Binder edits on a nanobody against Kin of IRRE-like protein 3

The surface this nanobody covered on Kin of IRRE-like protein 3 was mostly a face of beta strands, with loops along its edge. It presented an exposed tryptophan, small polar side chains, and a few charged and aliphatic ones. Every structure and outcome described here was computed, and none was measured.

Target sequence: GSSGSSGTLTVNGPPIISSTQTQHALHGEKGQIKCFIRSTPPPDRIAWSWKENVLESGTSGRYTVETISTEEGVISTLTISNIVRADFQTIYNCTAWNSFGSDTEIIRLKEQGSEMSGPSSG

Starting nanobody sequence: QVQLQESGGGLVQAGGSLRLSCAAAGRTDSISDVGWFRQAPGKEREFVGTMNLIAGLTYYADSVKGRFIISRDNAKNTVYLQMNSLKPEDTAVYYCAAGLKDEKGSEGFQYWGQGTQVTVSS

In silico complex, binder last:
């Protein structure tokens, strides 16, 4: 088969964020929340927000944001150094902007293993 | 499906303040972004600032950052542009625009107001 240049004639437009809206972490450990952004043109700004906090890059308290550009899109990761119980009750927003607009994805954390209950599988 | 009405434009002395309003009607629950743009005579329309309504985050052009503030009143389906420390170069027709997440394509904002004139005299 022919090697495609992606041949993708991507139409300019606002960013589009595609991320799993429920992601998992373990209490007492490091947790990560990821946001995958497809954006043509590339994003001018990416921000994580939760409650009254906003973090665009670097480290603030327990939180670190790192952003990696790939040929398929941009991956932004919010790392929480020590997951506490309140983190499972917090809504995390990932927002990206370019010259054509913005997009936001709402992400909730669920404690890993919380779906393990005693009832038989049915 | 969305109608936007701007108000609050007028003549103001340099150094003064003015607040623009953008009232929305129609499918207001579907609006994900509101933007403010301006156009001086003979110039291309330029971005002023935007609010992502899902995250509650704002983003401003460098020329107005620190002087202009976007806020909203959800009960009235209204977004405001507070313009402080106005300069003659802020003279323009100001437009509000709305983007709906489910109508995104090549444009981030699909609905536009008719504009309101702001004139800043020295």

Residues are numbered sequentially along each chain, without an antibody numbering scheme. In the starting model, the binder's CDR2 lay across the strands. Binder L57 and Y59 flanked target W97, I54 rested on target T104 and I106, and N52 hydrogen-bonded to target S102 and T104. Binder D33, in CDR1, also bonded to target S102, while K101 and K104 in CDR3 formed salt bridges with target D103. Each candidate was made from the best design so far and compared with it.

1. As far as predicted binding to the target went, Y59H was beneficial. The tyrosine at this CDR2 position had lain against target R45 and W97, and the histidine kept the same partners. A smaller ring may have sat more comfortably between the arginine and the tryptophan, but the contacts did not explain the gain. The edit was carried forward in the best design so far.

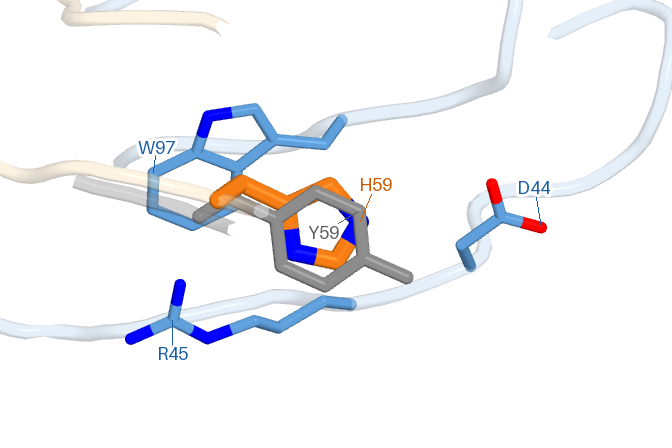
Y59H beside target D44, R45 and W97, with the old side chain in gray, the new one in orange and the target's residues in blue. The close-ups each come from a single predicted structure, whose polar contacts are dashed; a bond that most other predictions lack is treated as absent in the text.

2. After L57R, predicted binding was sharply reduced. The CDR2 leucine had made hydrophobic contact with target V54 and W97, whereas the arginine candidate could not be placed reliably on the target. A long, charged side chain was probably a poor match for that nonpolar patch. The leucine stayed.

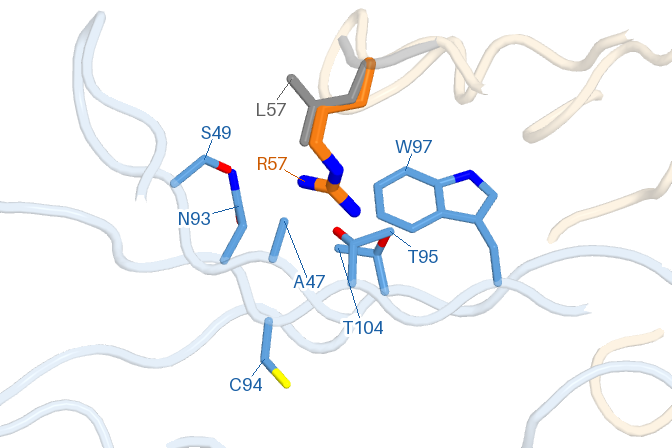
L57R laid onto the earlier design's pose, near target A47, S49, T95 and W97.

3. With G108L, the modelled association of binder and target deteriorated greatly. In the best design so far, this CDR3 glycine only grazed target P14 and F100, while the leucine rested against target P14 and G101. The added contact did not help, perhaps because the loop needed glycine's small size or backbone freedom to settle here. The edit was dropped.

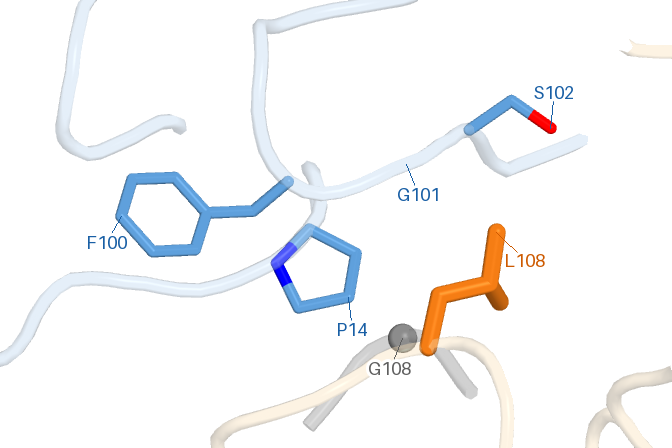
G108L with target P14, F100, G101 and S102.

4. For K104I, the model expected binding to fall steeply. The CDR3 lysine had lain against target P14, and the isoleucine found no lasting contact with the target. The shorter, branched side chain probably lacked the reach, and it also removed a positive charge near the acidic target D103. The lysine was kept.

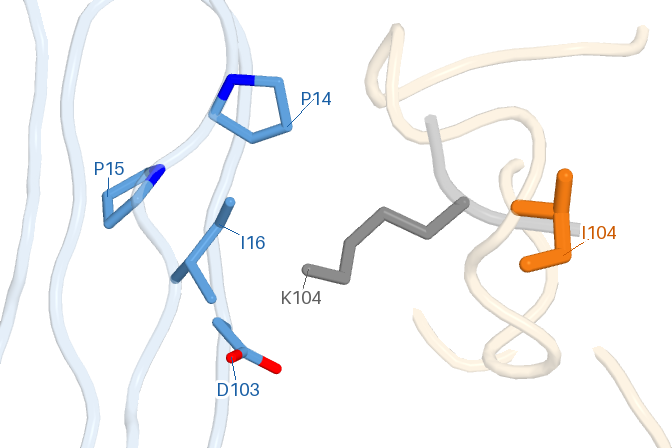
K104I with target P14, P15, I16 and D103.

5. Together, N52L and E107Q were highly detrimental to predicted binding. Binder N52 had touched target T95 and hydrogen-bonded to target S102 and T104, while E107 in CDR3 had only brushed target P14. The candidate gave no trustworthy binding arrangement. A leucine side chain cannot make the asparagine's hydrogen bonds, so N52L was the likelier cause, but neither edit was tested alone. Both were discarded.

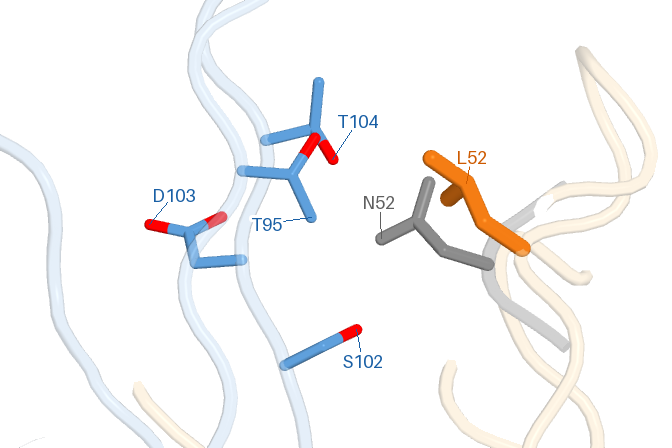
N52L laid onto the earlier design's pose, near target T95, S102, D103 and T104.

6. Binding after A55R was predicted to be much weaker. This CDR2 alanine had sat in light contact with target S49, N93, T95 and T104, and with arginine the model could not settle on a placement. Although those neighbours were polar, there may have been too little room above them for so long a side chain. The alanine remained.

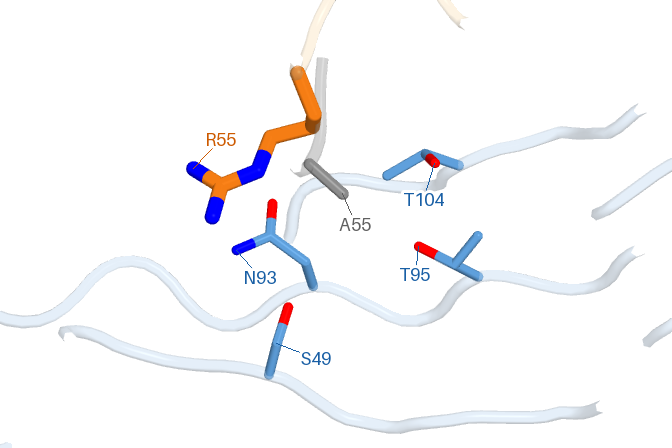
A55R with target S49, N93, T95 and T104.

7. With N52H and L57Y, the computed association worsened by a wide margin, and the binder's position on the target became uncertain. Histidine put a ring where the asparagine had bonded to target S102 and T104. Tyrosine put a larger, partly polar ring where the leucine had met target V54 and W97. Either could have disturbed the fit of CDR2, and their effects could not be separated. Neither was retained.

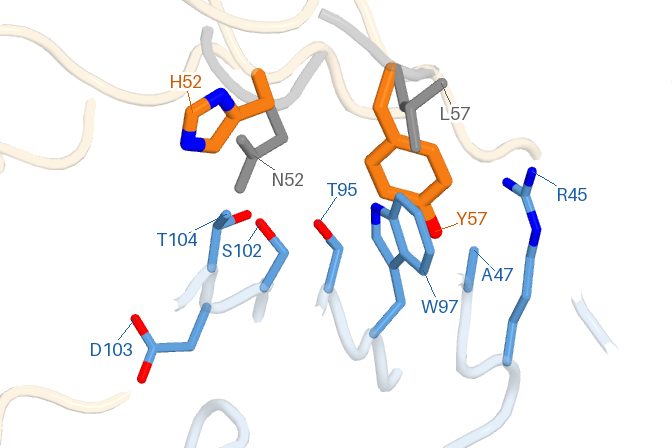
N52H and L57Y laid onto the earlier design's pose, near target R45, T95, W97, S102 and T104.

8. For H59I, the model expected a large drop in binding. The histidine had contacted target R45 and W97. The isoleucine kept W97 but exchanged R45 for D44, and binder N52 gained contact with target W97. A side chain that branches close to the backbone may have fitted poorly here, although the contacts alone did not account for so large a loss. The best design so far kept H59.

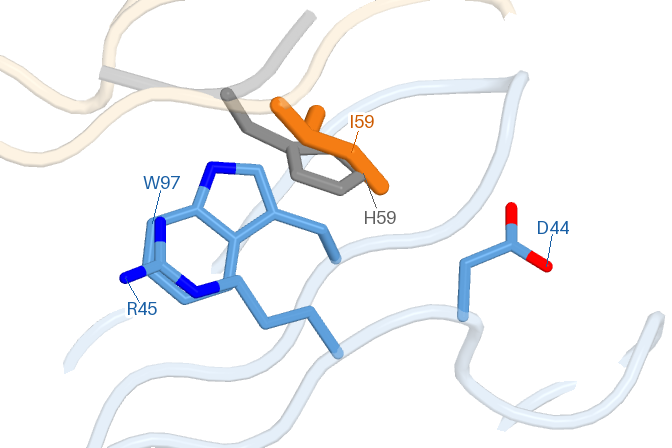
H59I with target D44, R45 and W97.

9. In terms of predicted binding, G108P was very harmful. Where the glycine had lightly touched target P14 and F100, the proline pressed against target P14 and D103. Elsewhere, binder N52 lost its hydrogen bond to target S102. Proline adds bulk and restricts the backbone, so it may have shifted the binder as well as the loop. As with leucine, more contact at this position came with a worse prediction, and the glycine stayed.

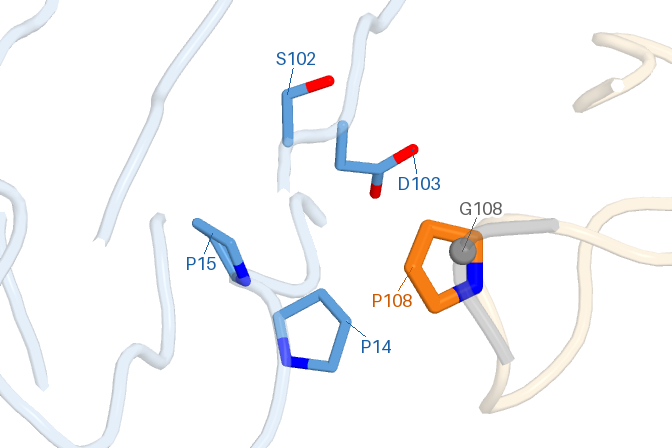
G108P with target P14, P15, S102 and D103, the old binder laid onto the new pose.

10. Predicted binding after S106N was essentially unchanged. The CDR3 serine had skimmed target V11, N12, G13 and P14, and the asparagine skimmed the same stretch apart from V11. Exchanging small polar residues at the rim of the interface probably mattered little because neither engaged the target firmly. The edit was not adopted.

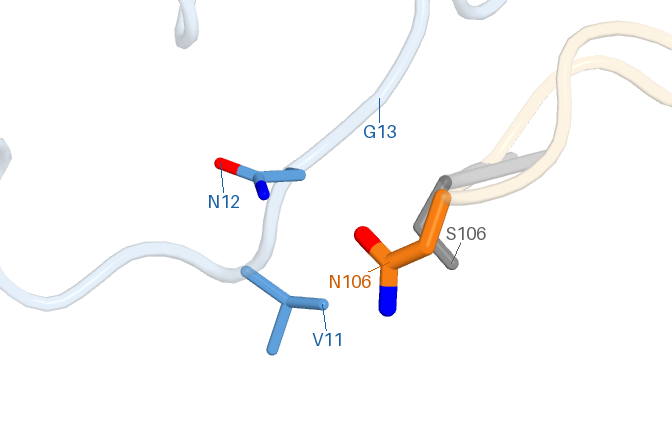
S106N with target V11, N12 and G13.

11. With D33E, the modelled association improved. The CDR1 aspartate had hydrogen-bonded to target S102. The glutamate kept that bond, added bonding to the backbone of S102, and lay against target G101 and S102. Its extra methylene apparently let the same acidic group reach further into this site. The candidate became the best design so far.

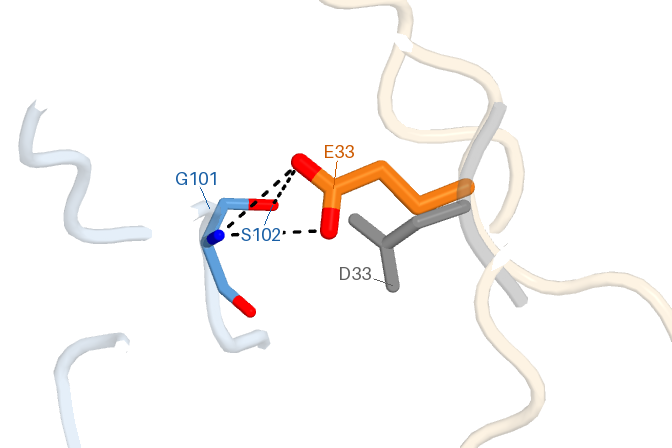
D33E with target G101 and S102.

12. For T50D combined with H59L, the model expected binding to rise. Binder T50, in CDR2, had only just reached target W97. The aspartate lay against that residue, made a hydrogen bond with it involving backbone, and also bonded to target S102. At position 59, the leucine gave up the histidine's contact with target R45 and met D44, W97 and N98. Binder N52 also gained contact with target W97, and A55 settled onto target T95.

The aspartate plausibly extended the polar network around target S102. The leucine's contacts resembled those of the isoleucine in candidate 8, so the different outcome could have come from its shape, from D50, or from both. Neither edit could be credited alone, and the pair was carried forward.

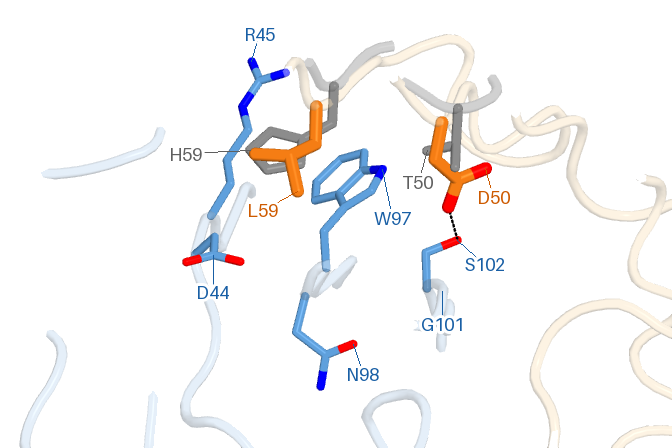
T50D and H59L with target D44, R45, W97, N98 and S102.

13. L57F was strongly detrimental to computed binding. The phenylalanine touched target V54 and W97 just as the leucine had, so the contacts did not explain the loss. Taken with the arginine and tyrosine candidates, it suggested that this site needed something of leucine's size and shape, and that hydrophobicity alone was insufficient. The leucine was kept.

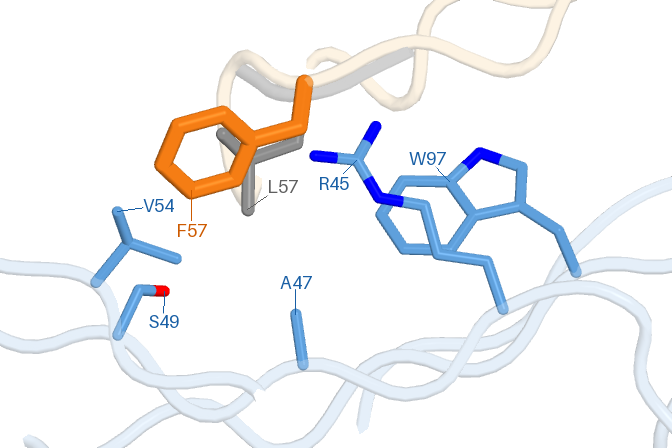
L57F with target R45, A47, S49, V54 and W97.

14. After A55L, predicted binding was greatly reduced. The alanine had rested on target T95, whereas the leucine made only glancing contact with target S49, N93 and T95. Binder D50 also lost its hydrogen bonds to target W97 and S102. The larger side chain may have propped CDR2 away from the strands, which would fit the arginine result too. The edit was dropped.

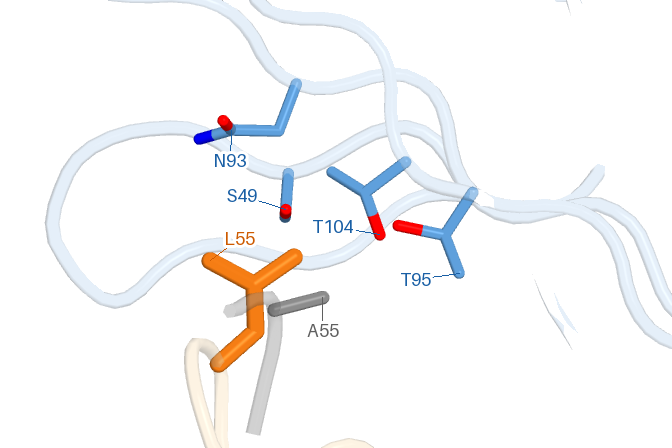
A55L with target S49, N93, T95 and T104.

15. With F109I, the predicted association deteriorated markedly. The CDR3 phenylalanine had lain on target G101, but the isoleucine only brushed target F100, and binder K104 lost its contact with target P14. Glycine leaves the backbone exposed, and a flat ring probably covered it better than a branched side chain could, while helping to hold CDR3 in place. The phenylalanine stayed.

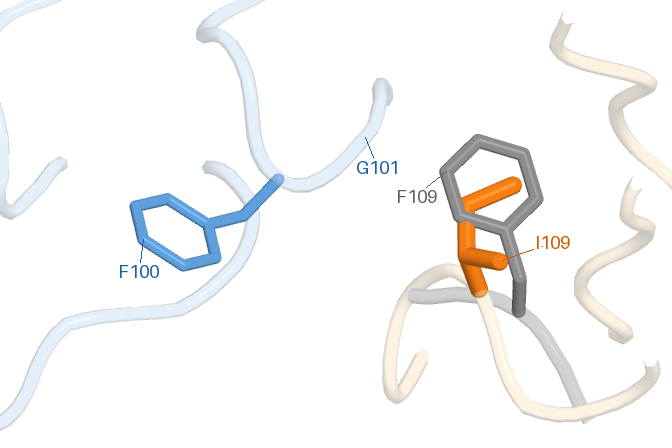
F109I with target F100 and G101.

The best design overall was candidate 12, which differed from the start by D33E, T50D and Y59L, the last reached by way of histidine. It was predicted to bind far better than the starting nanobody, and its interface was modelled with confidence.

Final sequence: QVQLQESGGGLVQAGGSLRLSCAAAGRTDSISEVGWFRQAPGKEREFVGDMNLIAGLTLYADSVKGRFIISRDNAKNTVYLQMNSLKPEDTAVYYCAAGLKDEKGSEGFQYWGQGTQVTVSS

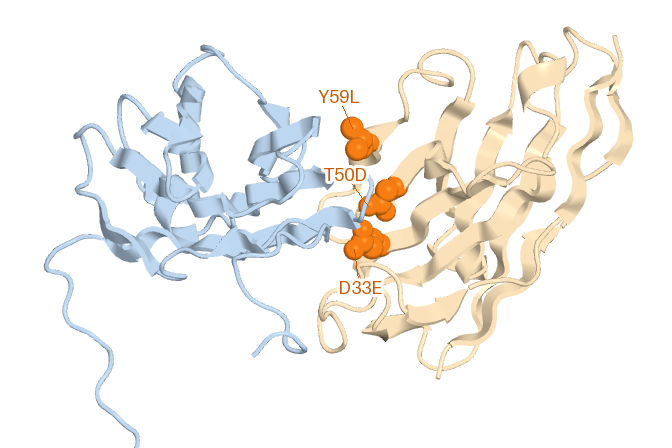
The whole final complex, with the target in pale blue, the binder in pale orange and the side chains that differ from the start as orange spheres.

The predictions favored a binder that surrounded target S102 with hydrogen-bonding side chains and covered target W97 with moderately sized ones. Binder E33, D50 and N52 supplied the polar contacts, with glutamate preferred over aspartate at 33. Around target W97, the preferred residues were leucine at binder position 57 and, when paired with D50, leucine at 59. Alanine at 55 suited the close approach to target T95. Binder I54 on target T104 and I106, T58 with its backbone bond to target R45, and framework F47 on target S99 also contributed contacts, but were never varied.

In CDR3, the predictions favored a long lysine at 104 against target P14, glycine at 108, and an aromatic ring at 109 over target G101. The untested K101 paired with target D103, and position 106 tolerated a small polar exchange. The predictions argued against added bulk at 55 and 108, arginine or aromatic rings at 57, and isoleucine at 59, 104 or 109. Replacing N52 also looked risky, although it was only tried alongside other edits.